Engineer: The target is a CopG-like ribbon-helix-helix domain-containing protein from Cyanobacteriota.

Its sequence is: MIKTATRENQVKLTVSVPPSLHVLLRSWALCEGRELTSVVLQCVELSIRQLKSNGSIPSAAIRNYETACDERLAIGGL

The starting nanobody is: QVQLQESGGGLVQAGGSLRLSCAASEHTFIIIAEGWFRQAPGKEREFVAAISSSGRVTYYADSVKGRFTISRDNAKRTQYLQMSSLKPEDTAVYYCAAKSIFASRRGSEDGLYWGQGTQVTVSS

Structure prediction before any mutation:
Amino acid sequence: MIKTATRENQVKLTVSVPPSLHVLLRSWALCEGRELTSVVLQCVELSIRQLKSNGSIPSAAIRNYETACDERLAIGGL
Amino acid sequence: QVQLQESGGGLVQAGGSLRLSCAASEHTFIIIAEGWFRQAPGKEREFVAAISSSGRVTYYADSVKGRFTISRDNAKRTQYLQMSSLKPEDTAVYYCAAKSIFASRRGSEDGLYWGQGTQVTVSS
């Protein structure tokens, strides 16, 4: 077996969405044979990438994110 | 989608040096850390080195500590592995890797993406 990096711990984020948006996301997931969470995270990832490239994310949030990444590597490796 | 391309591998005599490069196709913001693994024939792929997305934290396997240095050039979205005092035991295919904060539909386990590998051969 090939050893790889340690599995990353996850935290739960709970949000309320309009019922019609929930229908859209669930239907999308079903049509593609995917979990609802997978579809939602895809949307979040694409949006964050765009906002970062546009400079729309406050510098303080970026710095806090980088600090968290530094801490994670220091204690857990990849 | 993150795509990784290694370069810089080759043949070198024991005691020599090589510098491997790994270019990423996407902004490093979504990447927690980048690093290198290696796999020698008949052995499991093993961790070599990693660097955080900020570049401030580095981490090395004991077998390479003091001989290898990992670094980043944020402007070029490229990370480097400077290998010095190379030994025949360092002979392997070296893979660059990146750890994303996002789970992906691309099939990468735990958000870890891989390059295709570059051969490093150290002759005695």

Analyst: All the structures and effects here are computed predictions, untested by experiment.

Engineer: Numbering each chain sequentially, what happens with the binder replacements G35R in CDR1 and S52D in CDR2?

Analyst: The variant is predicted to bind more weakly, so the starting design remains the running best. Binder G35 only grazes target L78, while binder S52 hydrogen-bonds to target D70 and rests against D70 and L73. The variant cannot be placed reliably. Aspartate may repel D70, and arginine may be too large for a glycine's space, but their effects cannot be separated.

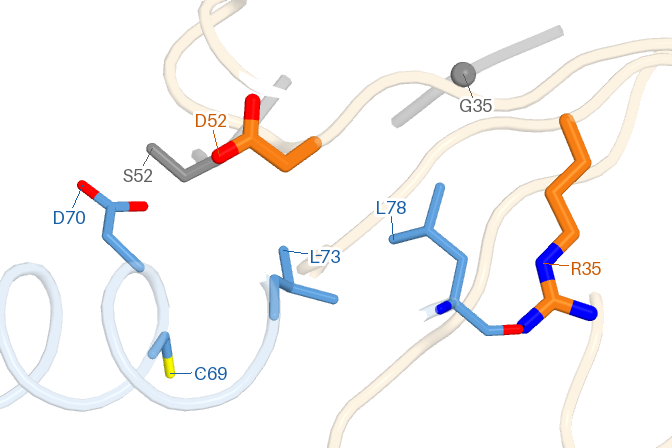
Binder replacements G35R and S52D with target C69, D70, L73 and L78, with old side chains gray, new ones orange and target residues blue. These views use one predicted model apiece and draw its polar contacts as dashes; the discussion ignores those that don't recur across predictions.

Engineer: What about I31T and I32Q, both in CDR1?

Analyst: This pair is predicted to bind more tightly and becomes the running best. Binder I31 only brushes target Y65, whereas T31 makes a backbone hydrogen bond to it. Binder Q32 keeps the isoleucine's packing on target C69 but leaves R72. Elsewhere, binder Y59 gains target G76, while binder A33 and K99 lose target L73 and T6, respectively. Polar residues may let this loop settle better, though neither replacement can take the credit from this variant alone.

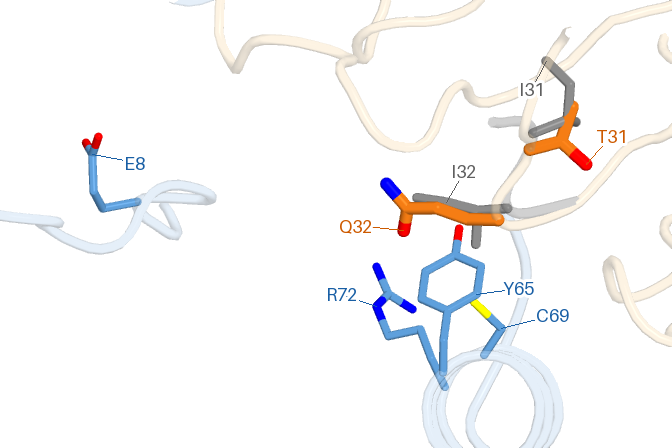
Binder replacements I31T and I32Q with target E8, Y65, C69 and R72.

Engineer: With those carried forward, how does S52N in CDR2 fare?

Analyst: It is predicted to bind much more weakly. The serine hydrogen-bonds to target D70 and sits against it, and with asparagine no dependable pose emerges. Asparagine can also donate a hydrogen bond, so the likely difficulty is fitting a larger group so close to the target helix.

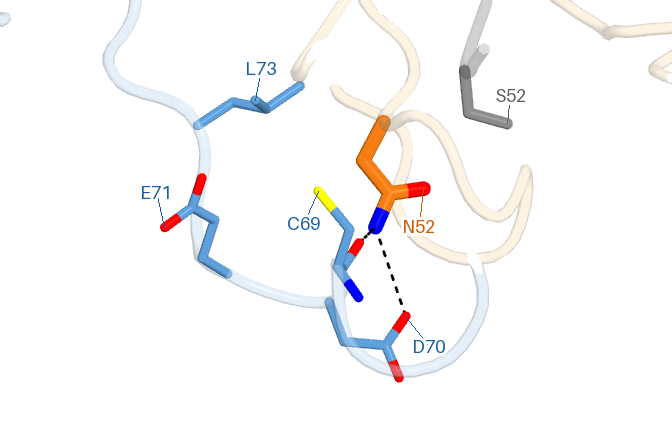
Binder replacement S52N with target C69, D70, E71 and L73.

Engineer: And F29W in CDR1?

Analyst: Predicted binding is about the same, so the running best keeps F29. That phenylalanine now only skims target R49 and K52, and tryptophan makes a backbone hydrogen bond to K52. Binder K99 gains a salt bridge to target E8, and binder Y59 trades target G77 for I2. The larger ring seems to rearrange contacts without a net benefit.

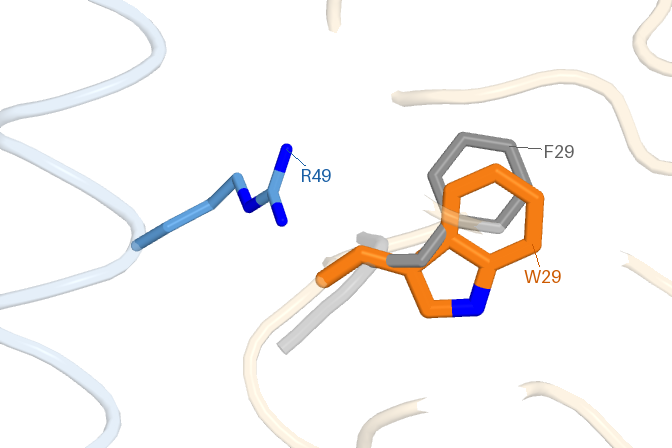
Binder replacement F29W with target R49.

Engineer: What does A50M do in CDR2?

Analyst: The methionine variant is predicted to bind more weakly. Alanine nestles against target L73 and L78, but methionine keeps only L73. Binder V57 also loses its packing on target L73 and A74, and binder S52 its packing on target D70. The longer side chain probably pushes its neighbours off the helix, a cost that new polar contacts elsewhere do not repay.

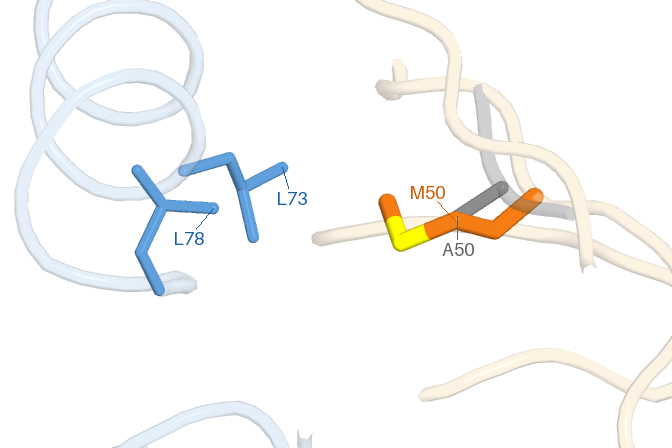
Binder replacement A50M with target L73 and L78.

Engineer: How does T28R in CDR1 compare?

Analyst: It is expected to bind about as tightly as the running best, which stays. Threonine hydrogen-bonds to target R49 and lies against R49 and S53, while arginine hardly reaches R49. Giving up that bond and bringing like charges together might seem costly, so the contacts do not explain the tolerance.

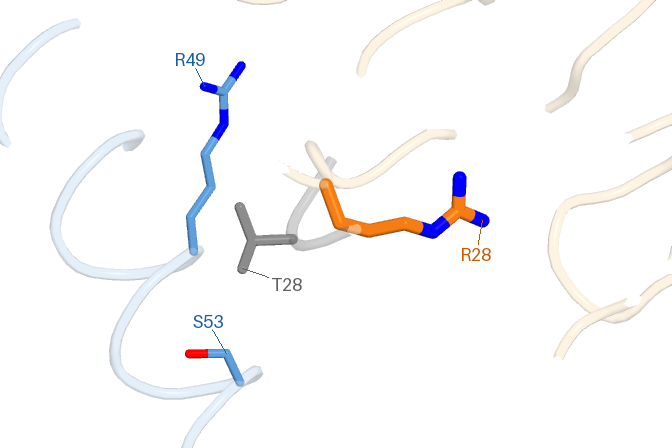
Binder replacement T28R with target R49 and S53.

Engineer: What comes of I30L in CDR1 together with L112F in CDR3?

Analyst: Modelled binding is essentially unchanged, and neither is kept. Binder I30 packs against target K52 and Y65, whereas leucine only grazes target I48 and Y65. Binder L112 has no steady partner here, and phenylalanine reaches target L78. The pose shifts, however, and binder F37 and A50 lose that same leucine, so gains and losses may cancel.

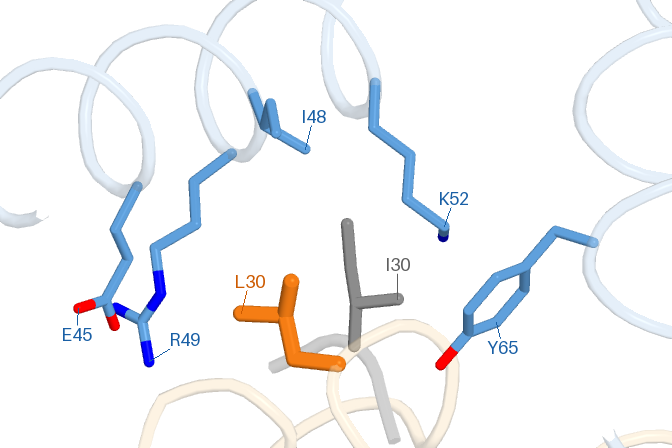
Binder replacement I30L with target E45, I48, R49, K52 and Y65.

Engineer: And T28V in CDR1 with S52N in CDR2?

Analyst: Together they are predicted to bind far more weakly. The variant removes the hydroxyls from residues that hydrogen-bond to target R49 and D70, and its placement is uncertain. S52N causes a large predicted loss alone, so it could account for this one without any contribution from valine.

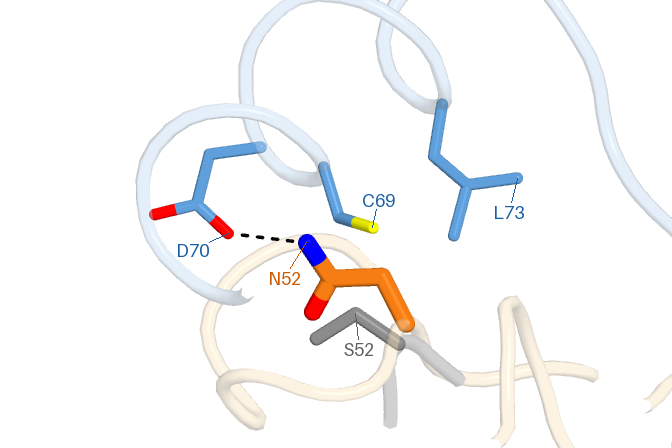
Binder replacement S52N with target C69, D70 and L73.

Engineer: What about S52V by itself?

Analyst: Valine, too, is predicted to bind much more weakly, with no trustworthy pose to inspect. Its branched, nonpolar side chain cannot replace serine's hydrogen bond to target D70. Taken with the asparagine and aspartate variants, this suggests that the site needs a very small hydrogen-bond donor.

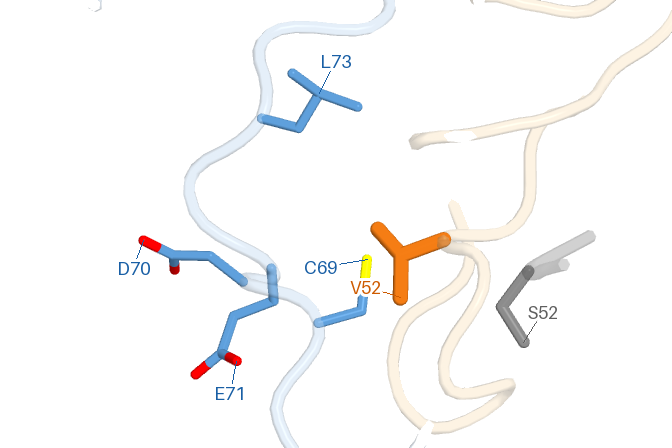
Binder replacement S52V with target C69, D70, E71 and L73.

Engineer: Back in CDR1, what does T28Y give?

Analyst: There is no appreciable change in predicted binding, and T28 stays. Tyrosine keeps the contact with target S53 but gives up the hydrogen bond and packing with target R49. Since arginine is also tolerated, this position seems to depend little on that bond.

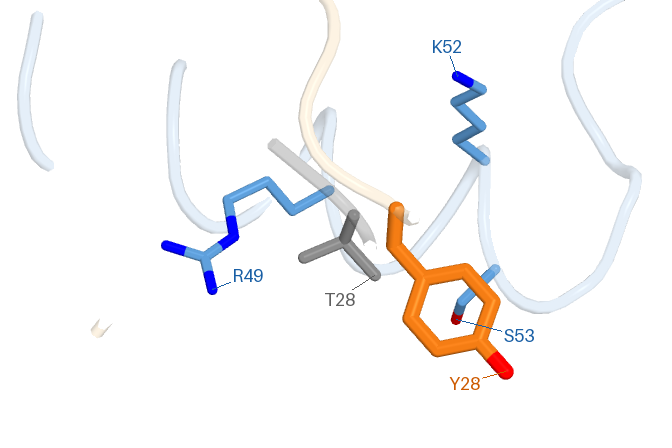
Binder replacement T28Y with target R49, K52 and S53.

Engineer: How do S54L and Y59H fare together in CDR2?

Analyst: That variant is predicted to bind far more weakly. In the running best, binder S54 touches target E66 and hydrogen-bonds to D70, while binder Y59 lies across target L73, G76 and G77. The new contacts cannot be assigned with confidence. Leucine would put a nonpolar group beside acidic residues, and histidine offers a smaller ring, so either or both may be responsible.

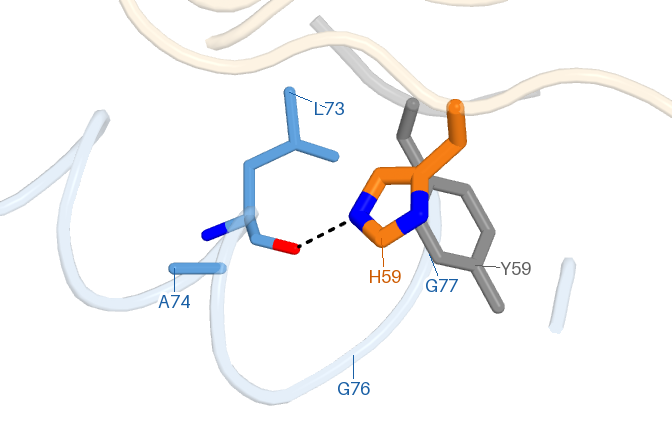
Binder replacement Y59H with target L73, A74, G76 and G77.

Engineer: What happens with F102L in CDR3?

Analyst: It is predicted to bind more tightly, making it the new running best. Phenylalanine sits against target V44, E45 and I48, and leucine moves to L41 and E45. Binder I30 gains packing on target I48 and R49, and binder I101 on target E45, although binder Y59 leaves target G76. The smaller hydrophobic side chain may let both CDR1 and CDR3 settle against this helix.

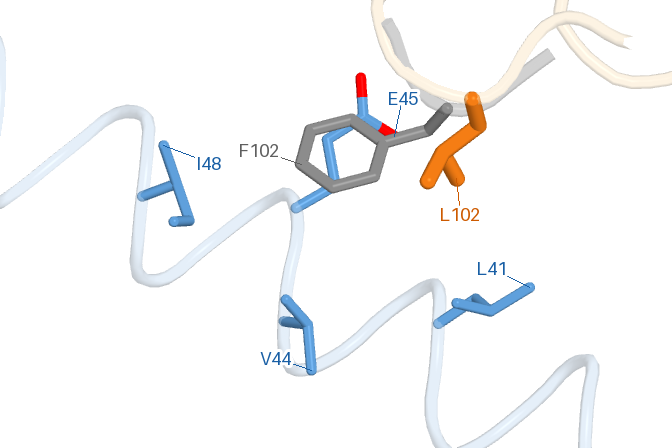
Binder replacement F102L with target L41, V44, E45 and I48.

Engineer: With L102 in place, what does R56E in CDR2 do?

Analyst: The variant is predicted to bind much more weakly. Arginine lies against target D70 and forms a salt bridge with it, while the glutamate variant has no well-defined pose. Reversing the charge removes that attraction and probably adds repulsion from the acidic patch around target E66 and D70.

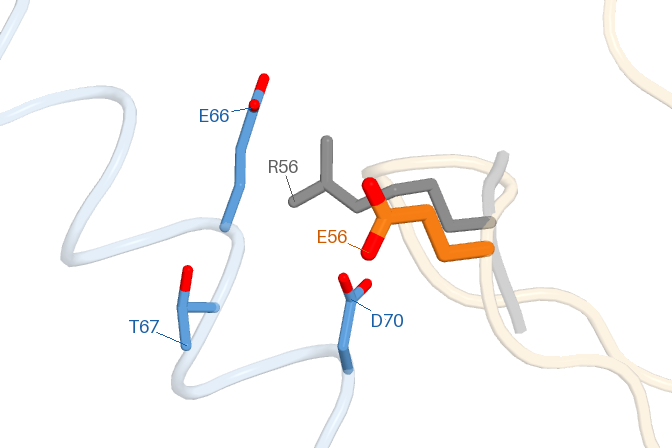
Binder replacement R56E, laid onto the earlier design's pose, with target E66, T67 and D70.

Engineer: And S104D in CDR3?

Analyst: Computed binding stays about level, so the serine is retained. It only brushes target Q10, whereas aspartate hydrogen-bonds to it, and binder Q32 gains a hydrogen bond to target R72. These bonds may merely repay the cost of taking polar groups away from water.

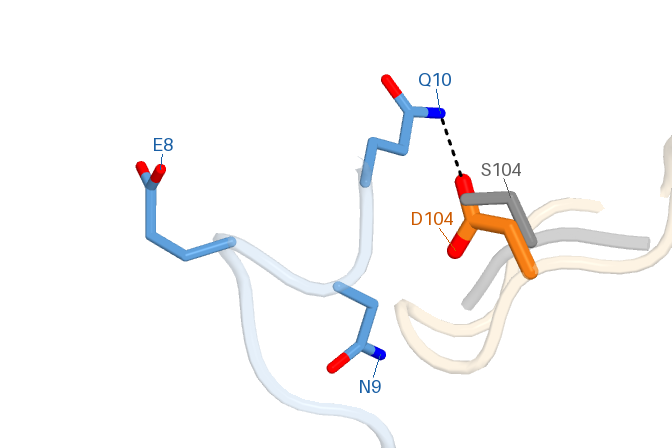
Binder replacement S104D with target E8, N9 and Q10.

Engineer: What about L102F with R106P, both in CDR3?

Analyst: This combination is predicted to bind far more weakly. The restored phenylalanine trades target L41 for I48 while keeping E45. Binder R106 skims target N9 and Q10, and proline skims target S38 instead. Binder I30 loses target Y65 and binder I101 loses target E45, though binder R105 gains a salt bridge there. Undoing F102L probably explains part of the loss, and proline may add to it by constraining the loop.

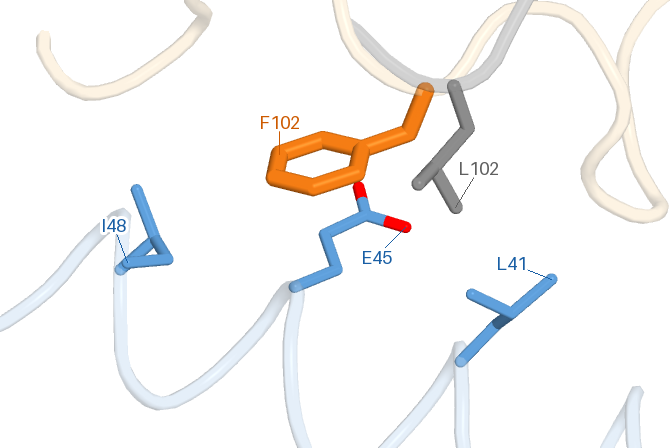
Binder replacement L102F with target L41, E45 and I48.

Engineer: How does A103G, in the same loop, compare?

Analyst: With glycine the design is predicted to bind more tightly, and it becomes the running best. Neither residue has a steady contact with the target, so contacts do not explain the gain. Glycine might permit a backbone shape that suits the neighbouring binder residues I101 and L102.

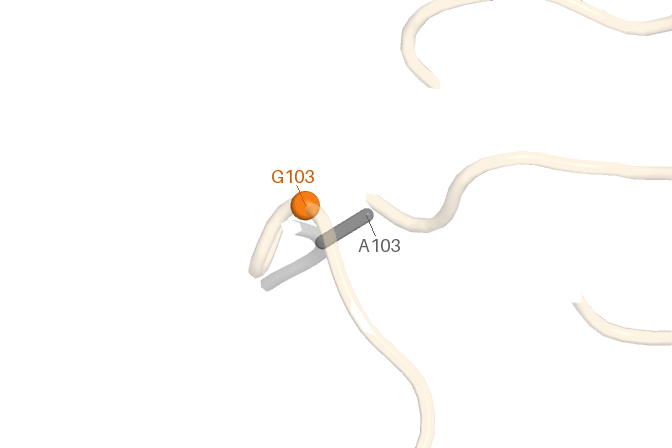
Binder replacement A103G, with no target residue close enough to be drawn.

Engineer: Building on G103, what do Q32M in CDR1 and L112M in CDR3 give?

Analyst: The pair is predicted to bind much more weakly. Binder M32 keeps target C69 and adds R72. Binder L112 now rests on target A5 and L78, whereas methionine only grazes L78. The pose shifts, with binder T28 losing its hydrogen bond to target R49 and binder I30 losing target K52 and Y65. That disturbance of CDR1 may be the cost, but it cannot be traced to one replacement.

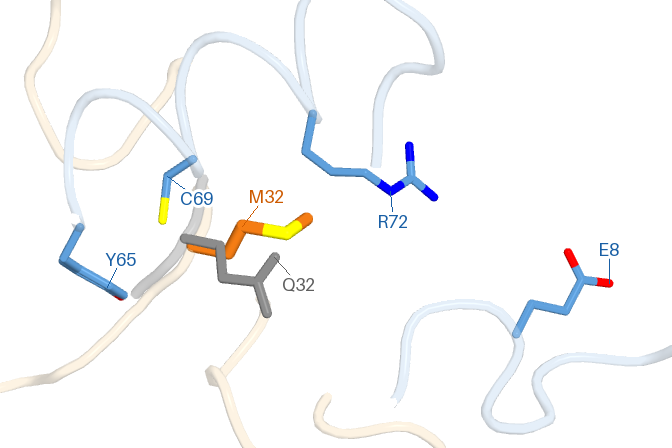
Binder replacement Q32M with target E8, Y65, C69 and R72.

Engineer: And Q32I alone?

Analyst: Restoring the original isoleucine gives a variant predicted to bind more weakly, so Q32 stays. Glutamine packs against target C69, while isoleucine also touches target E8 and R72, and binder Y59 loses target G77. This isolates a preference for glutamine over isoleucine. A nonpolar group may sit poorly beside those charged residues, which would also fit the methionine variant.

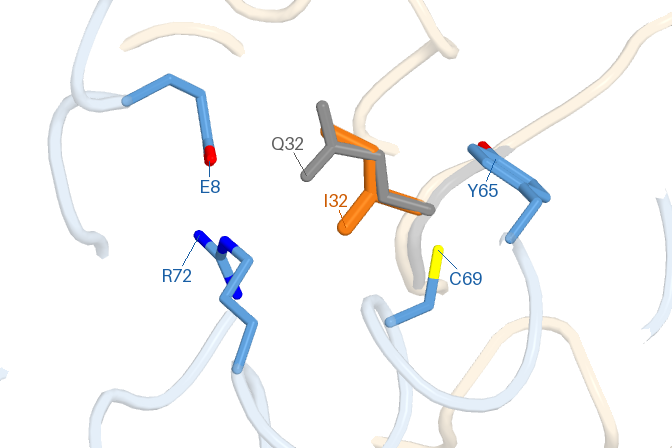
Binder replacement Q32I with target E8, Y65, C69 and R72.

Engineer: What happens with T31S in CDR1 and L112I in CDR3?

Analyst: They are predicted to bind more weakly and are not kept. Serine preserves threonine's backbone hydrogen bond to target Y65, but isoleucine loses leucine's hold on target A5 and L78. New contacts from binder Q32 to target E8 and binder K99 to target L78 apparently do not compensate. The changed branching at binder position 112 is a plausible cause, though serine may contribute.

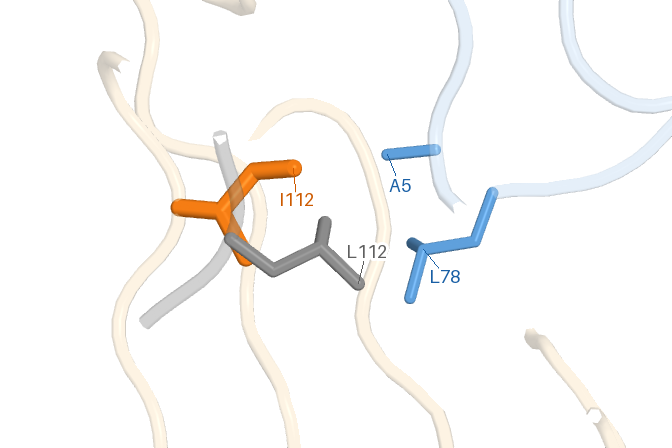
Binder replacement L112I with target A5 and L78.

Engineer: Which design is best overall?

Analyst: The one carrying I31T, I32Q, F102L and A103G, which is predicted to bind much more tightly than the start and has a confidently modelled interface.

Its sequence is: QVQLQESGGGLVQAGGSLRLSCAASEHTFITQAEGWFRQAPGKEREFVAAISSSGRVTYYADSVKGRFTISRDNAKRTQYLQMSSLKPEDTAVYYCAAKSILGSRRGSEDGLYWGQGTQVTVSS

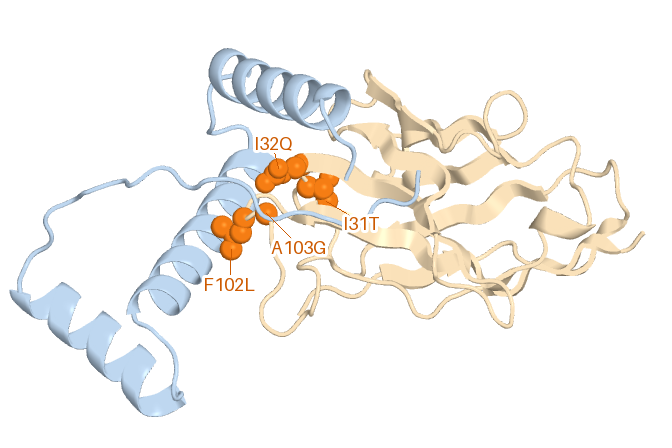
The whole final complex, with the target pale blue, the binder pale orange and the side chains that differ from the start as orange spheres.

Engineer: What does this target want from a binder?

Analyst: Around target D70, the predictions favor small hydrogen-bond donors and a positive charge in CDR2: serine at 52, arginine at 56 and, less certainly, serine at 54. Beside them, they favor a small residue at binder position 50 against target L73 and L78.

For the surface formed by target L41, E45, I48 and Y65, they favor aliphatic packing from binder I30, I101 and L102, with glycine at 103. In CDR1, T31 supplies a backbone hydrogen bond to target Y65, and glutamine is preferred at binder position 32. Leucine remains a reasonable choice at binder position 112, although it is never varied alone, and binder positions 28 and 29 accept larger residues without benefit.

The predictions argue against enlarging binder positions 50 or 52, putting a negative charge near target D70, or returning to isoleucine at binder position 32 or phenylalanine at 102. They also give little reason to value an added contact for its own sake, since how the neighbouring residues sit appears to matter as much.